# Fitting a minibinder to the strand edge of a Brucella kinase

A tyrosine at the end of a β-strand marked this site on the bifunctional hydroxymethylpyrimidine kinase/phosphomethylpyrimidine kinase of the Brucella/Ochrobactrum group. The starting design, a 78-residue minibinder, met that tyrosine from two directions, with its first strand and its first helix. All structures and outcomes here were computed, so even plausible binding effects remain unmeasured predictions.

Target sequence: MIETSRYIVSGYLGSRANGDVVAAFVERARQINSDIIYICDPVMGDSNLGVFVADQVVECICNELVPLAGVLTPYQFEVRLIARGQPWNWTQLDATVRQIQMLRNARLVVTGCTLDHTPNGSLENIVFEEDLLQTFRQLALR

Starting binder: DILDLLRMLKEVFKEIARRGFEAVVLAKFDDDKSLRIIVFLNNGGKLEFYYSGVDEDDAEEIIEEIIEKIKKEREKSQ

Computed backbone of the complex, before any changes:
Amino acid sequence: MIETSRYIVSGYLGSRANGDVVAAFVERARQINSDIIYICDPVMGDSNLGVFVADQVVECICNELVPLAGVLTPYQFEVRLIARGQPWNWTQLDATVRQIQMLRNARLVVTGCTLDHTPNGSLENIVFEEDLLQTFRQLALR
Amino acid sequence: DILDLLRMLKEVFKEIARRGFEAVVLAKFDDDKSLRIIVFLNNGGKLEFYYSGVDEDDAEEIIEEIIEKIKKEREKSQ
């Protein structure tokens, strides 16, 4: 049967070798549907728990999967792992995301942000590209 | 909408990662019509889960179903 899904999201790798499984899955899916969008959720950690995957998995995500993906959905914490900055305010986050998008040729949706202008008790999801992915947005409070 | 689905999936992936299973978890979907979660086990096994109409409130249920099935499948592999 021909698969009609438009999106593939990868998120969890139990080991470094799992990167090859993801890459093969994405490649095969693109052969069936060339319009498919691969979204990498770089699950590596958060600000509360720190990094909770093996170092080899971090390296695989950052070096092997991120370059394959057109869209990334990191937590604010995980942006730091992909880039070596510490983006604690909007200006720093914007600069860091622009660097990643240039160097890695990827679009970022940064999730669960708490920045200097974010209302207390709220979170923001920030889309850094105003193209075909503009459906990615969220208001934390409604 | 798709942002809610991505947020739900991020919670699912995070909780599975915290449990440390040796597995790969992927999701496939289109414009909010269906969600398929695919698990590749390191022993070569494959699990698929199909959901429709999911939102963020469904995440815990989905997580527990995936984890329970992974555990059962590993017990069957002898």

Each variant was made from, and compared with, the best design so far, the incumbent. Swaps always refer to the binder.

## 1. L3H and K10E

In terms of predicted binding, L3H with K10E was a large step backward, leaving no reliable model of the complex. Leu3, in the binder's first helix, had rested on target Phe136. Nearby Lys10 had formed salt bridges with target Asp41 and Glu78. A glutamate would presumably be repelled there, although the histidine may also have contributed.

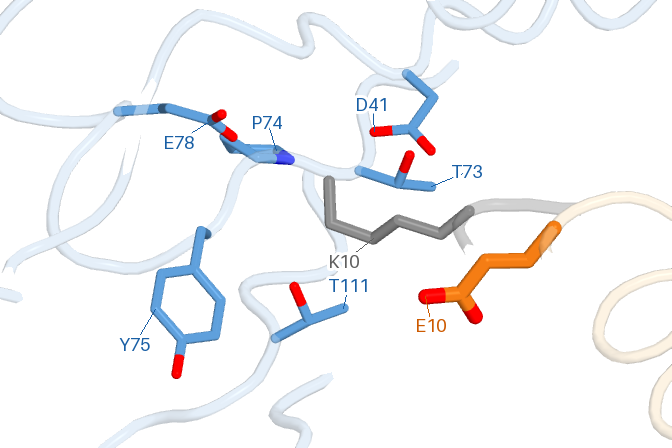
K10E near Asp41, Tyr75 and Glu78, with the old side chain gray, the new one orange and target residues blue. Here and below, any dashes link polar atoms that lie close in one sampled model; the text goes by what most predictions agree on, which may be fewer bonds.

## 2. A27Y

For A27Y, the computed verdict was strongly unfavorable, and the binder could not be placed with confidence. Ala27, in its first strand, had hydrogen-bonded backbone to backbone with target Val9. Tyrosine can make the same bond, so the likelier trouble was finding room for its ring.

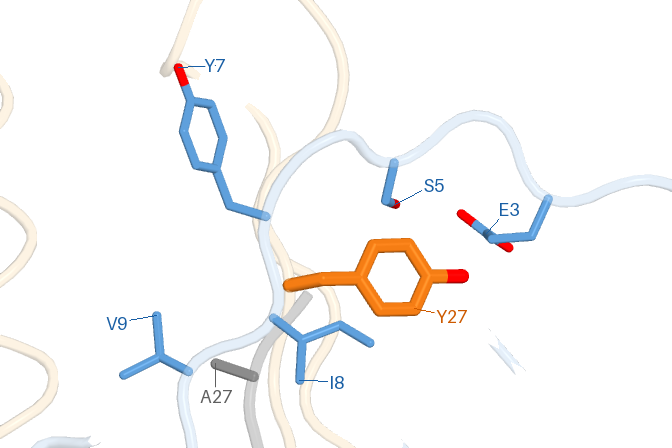
A27Y laid onto the earlier design's pose, beside target Tyr7, Ile8 and Val9.

## 3. K14R

With K14R, predicted binding improved, and the swap was carried forward. Lys14, on the first helix, had paired with target Asp46 and touched Phe52. Arginine instead bridged to target Asp41 and Glu78, lay against Val43 and Tyr75, and hydrogen-bonded to the Gly45 backbone. Its longer reach and broad guanidinium group seemed well suited to this acidic patch.

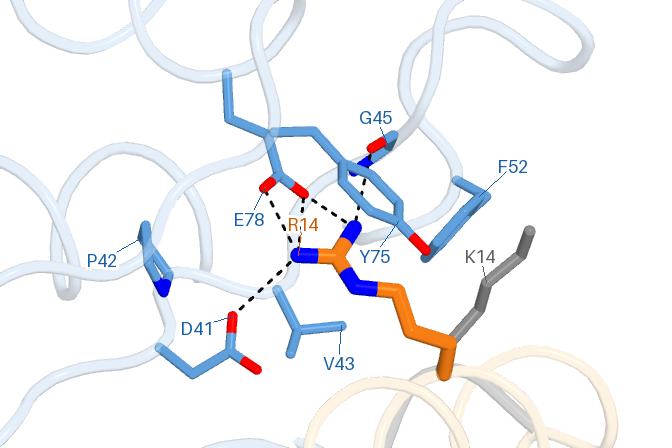
K14R among target Asp41, Val43, Gly45, Tyr75 and Glu78.

## 4. E22D and A23V

In the variant with E22D and A23V, modelled recognition of the target was better, and both swaps joined the incumbent. In the loop before the binder's first strand, Glu22 had only grazed target Gly14, whereas the shorter Asp22 hydrogen-bonded to Ser15. Val23 kept alanine's backbone bond to target Gly14, added one to Asn18 and leaned against Tyr12. Either swap could have supplied the gain.

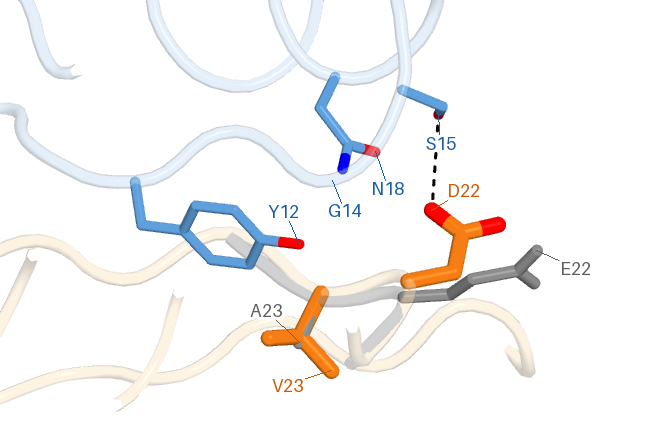
E22D and A23V beside target Tyr12, Gly14, Ser15 and Asn18.

## 5. A17V and F29E

Carrying A17V and F29E, the binder was predicted to bind far worse, with no dependable pose. Its helical Ala17 had sat against target Tyr12 and Phe52, while Phe29, on the strand, had covered target Tyr7, Val9 and Ile39. A carboxylate is a poor match for that hydrophobic surface, but valine might also have crowded the aromatic rings.

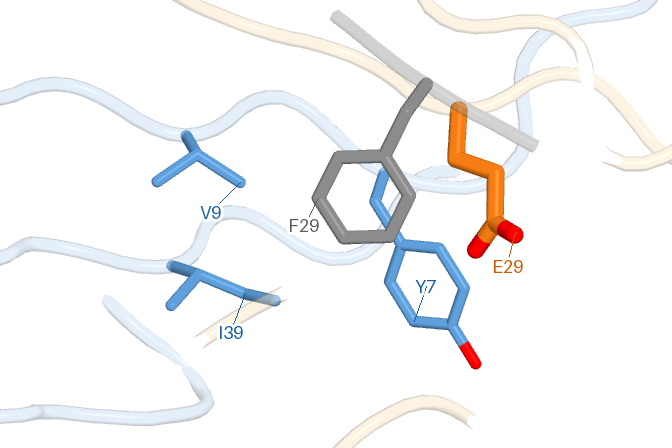
F29E facing target Tyr7, Val9 and Ile39.

## 6. A17V and A27D

A17V with A27D was a major predicted setback, again without a credible complex. Valine added a branched side chain next to target Tyr12 and Phe52, and aspartate brought charge to the strand pairing at target Val9. Both alanines may have occupied tight spaces, though this variant could not separate their effects.

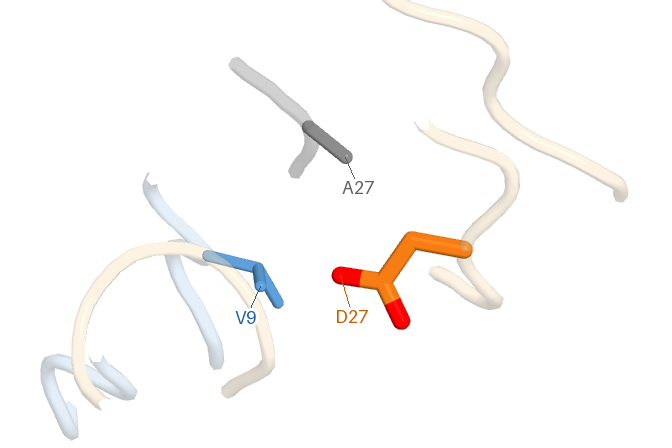
A27D laid onto the earlier design's pose, next to target Val9.

## 7. V25S, L26A and I38Y

The computed verdict on V25S, L26A and I38Y together was heavily unfavorable. On the binder's first strand, Ser25 preserved the backbone bonds to target Gly11 and Tyr12 but gave up valine's packing against the tyrosine. Ala26 lost leucine's hold on target Val22 and Phe25. On the second strand, Tyr38 failed to keep isoleucine's contact with Phe25. The combined loss of hydrophobic cover plausibly explained the drop.

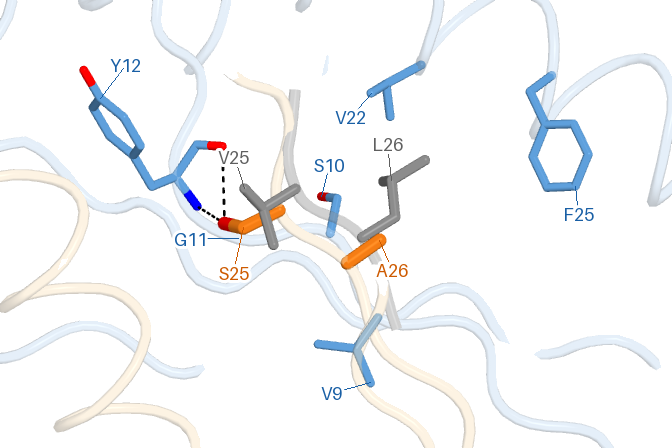
V25S and L26A near target Gly11, Tyr12, Val22 and Phe25.

## 8. L3M

With L3M, predicted binding held steady, and the incumbent stayed. Leu3 by now lay against target Val109 and Val127, while methionine merely brushed Val109. That thinner contact cost nothing evident, suggesting that leucine had contributed little here.

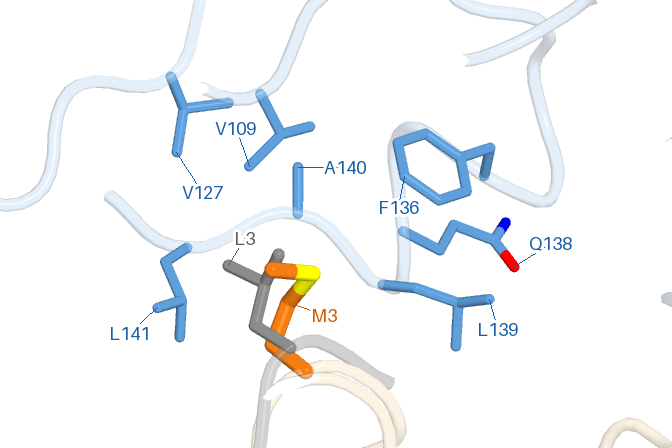
L3M near target Val109, Val127 and Phe136.

## 9. L6Q and F13L

With L6Q and F13L, modelled recognition was far poorer, and no trustworthy pose emerged. On the binder's helix, Leu6 had touched target Ile39, and Phe13 had spread across Val9, Ser10, Gly11, Asp41 and Val43. Glutamine made one spot polar, and leucine probably could not fill the other. Either might have loosened the helix.

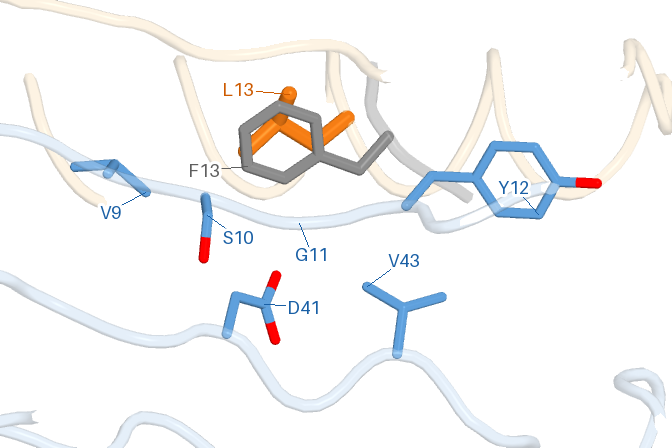
F13L over target Val9, Ser10, Gly11, Asp41 and Val43.

## 10. L9D, A17Y and D22Y

Carrying L9D, A17Y and D22Y, the binder was expected to bind much worse and had no convincing placement. Aspartate replaced a helical leucine that had touched target Val9. One tyrosine added bulk against target Tyr12 and Phe52, and the other removed the aspartate bonded to Ser15. Each was a plausible liability, and none was isolated.

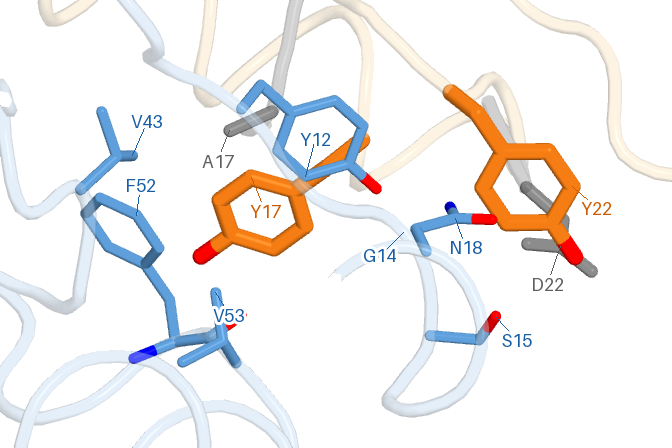
A17Y and D22Y laid onto the earlier design's pose, near target Tyr12, Ser15 and Phe52.

## 11. V25S and G53N

V25S with G53N was neither a gain nor a loss in predicted binding, and was not kept. Ser25 maintained the strand pairing with target Gly11 and Tyr12, trading valine's packing for a hydrogen bond to the Tyr12 backbone. Binder loop position 53 made no lasting target contact either way. Serine therefore seemed an unlikely sole cause of the drop in variant 7.

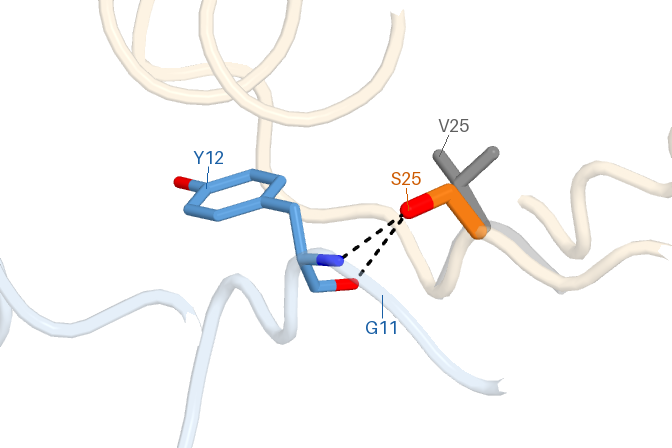
V25S alongside target Gly11 and Tyr12.

## 12. L3F, R7W and L26A

For L3F, R7W and L26A, the computed verdict was favorable, and all three entered the incumbent. Arg7 had scarcely reached target Asn125, but Trp7 stretched across Val109, Thr111, Asn125 and Phe136. Phe3, a helical turn away, settled on target Val127 and Phe136. On the strand, Ala26 touched only target Phe25, while binder Val24 picked up Val21 and Val22.

Broader aromatic cover of the target's sheet was the likeliest benefit, though no swap was tested alone. Since Ala26 was tolerated here, suspicion for variant 7 shifted toward I38Y or the combination.

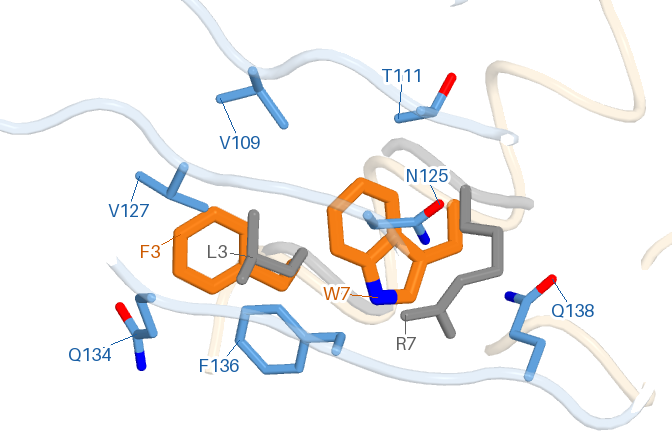
R7W and L3F against target Val109, Thr111, Asn125, Val127 and Phe136.

## 13. V25S and F29L

With V25S and F29L, predicted binding deteriorated sharply. Ser25 behaved as before. Leu29 still touched target Tyr7 but lost Val9, Ile39 and the backbone bond to Arg6, and binder Trp7 slipped off Val109 and Phe136. Because serine had been tolerated earlier, an undersized residue 29 was the more probable cause.

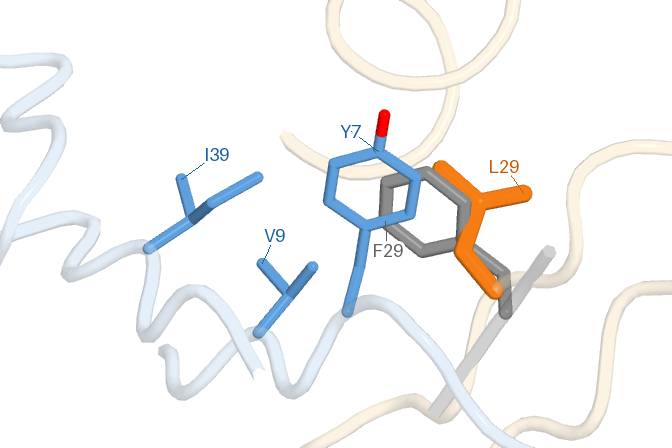
F29L beside target Tyr7, Val9 and Ile39.

## 14. D22Q and E56Q

In the variant with D22Q and E56Q, modelled recognition was much poorer. Gln22 lost aspartate's hydrogen bond to target Ser15, and Gln56, in the binder's second helix, lost glutamate's bond to target Gln138. Binder Phe3 and Trp7 also left Phe136. Carboxylates are stronger acceptors than amides, which may have mattered, but these small changes did not fully explain so large a drop.

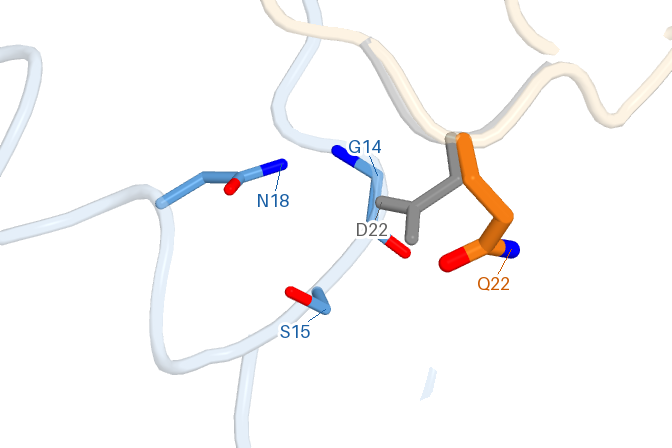
D22Q near target Gly14, Ser15 and Asn18.

## 15. F21Y

Carrying F21Y, the binder was predicted to bind like the incumbent, which remained in place. This loop residue hydrogen-bonded to target Tyr12 through its own backbone in both designs, so the added hydroxyl apparently had little to offer.

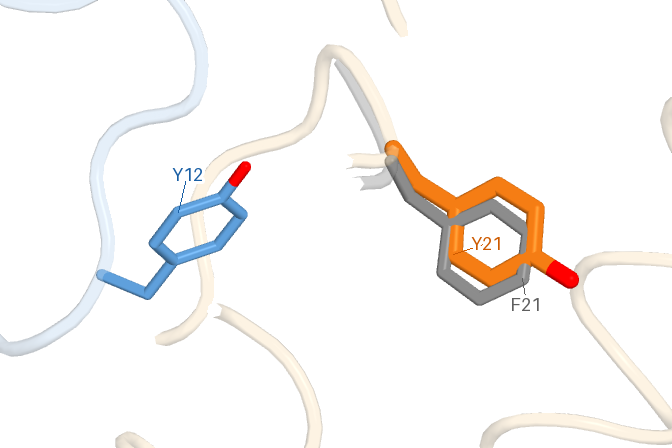
F21Y next to target Tyr12.

## 16. V25I and K28R

In predicted binding, V25I with K28R was a step backward. On the binder's strand, Ile25 kept its backbone bonds but no longer nestled against target Tyr12. Arg28 gained a salt bridge to target Glu3 and kept Ile8, but abandoned lysine's contact with Phe25. Binder Val24 also lost target Val21 and Val22. The new charge pair seemingly failed to repay the lost packing.

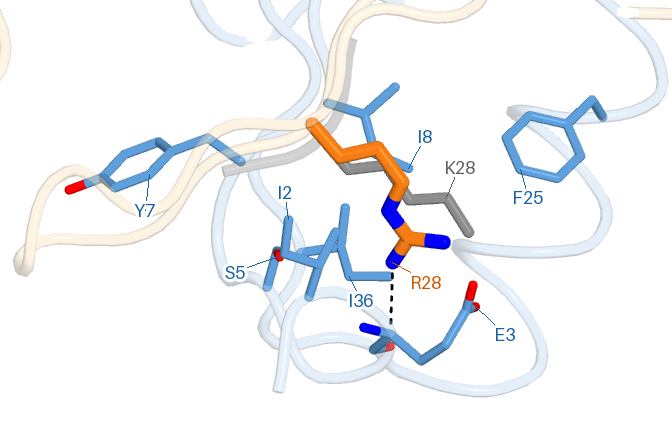
K28R among target Glu3, Ile8 and Phe25.

## 17. A27K

The computed verdict on A27K was strongly unfavorable, with no well-defined complex. Alanine had paired with target Val9 through its backbone. Tyrosine, aspartate (alongside A17V) and now lysine had all fared badly here despite their different chemistry, pointing to a lack of space.

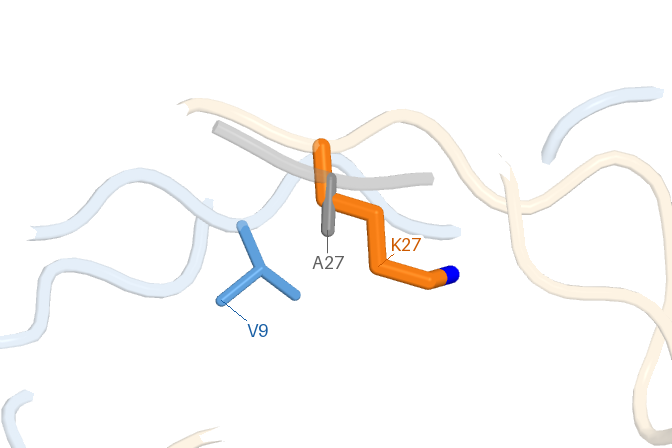
A27K opposite target Val9.

## 18. F29W

With F29W, predicted binding declined. Tryptophan kept phenylalanine's backbone bonds and its contacts with target Tyr7, Val9 and Ile39. However, binder Leu6 left target Ile39, and Phe3 and Trp7 lost Phe136. The larger ring may have nudged the neighboring helix out of its seat.

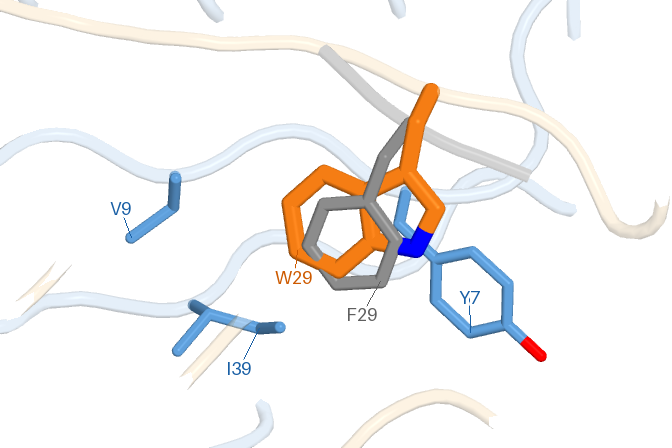
F29W against target Tyr7, Val9 and Ile39.

## What this target wants

The best design was variant 12, carrying L3F, R7W, K14R, E22D, A23V and L26A. Its modelled interface was confident, and its predicted binding was far better than the starting design's.

Final binder: DIFDLLWMLKEVFREIARRGFDVVVAAKFDDDKSLRIIVFLNNGGKLEFYYSGVDEDDAEEIIEEIIEKIKKEREKSQ

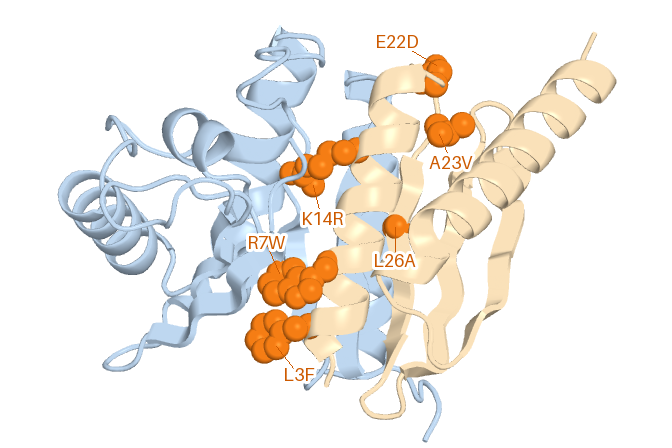
The final complex, with the target pale blue, the binder pale orange and side chains that differ from the start as orange spheres.

The predictions favored a binder strand paired along the target from Arg6 to Gly14, with alanine at position 27 and phenylalanine at 29 covering target Tyr7, Val9 and Ile39. Position 25 worked mainly through its backbone, and position 26 could be small. In the preceding loop, Asp22 and Val23 together suited target Ser15 and Tyr12.

On the helix, they favored aromatic side chains at 3 and 7 over the target's sheet around Phe136, and positive charges at 10 and 14, with arginine at 14, facing target Asp41 and Glu78. Binder Leu6, Leu9, Phe13, Ala17, Ile38 and Glu56 looked worth keeping, although each had been changed only alongside other swaps.

The changes to avoid, by these predictions, were bulk or charge at 27, a smaller, larger or charged replacement for Phe29, an acid facing the target's acidic patch, and polar side chains in the helix's hydrophobic face.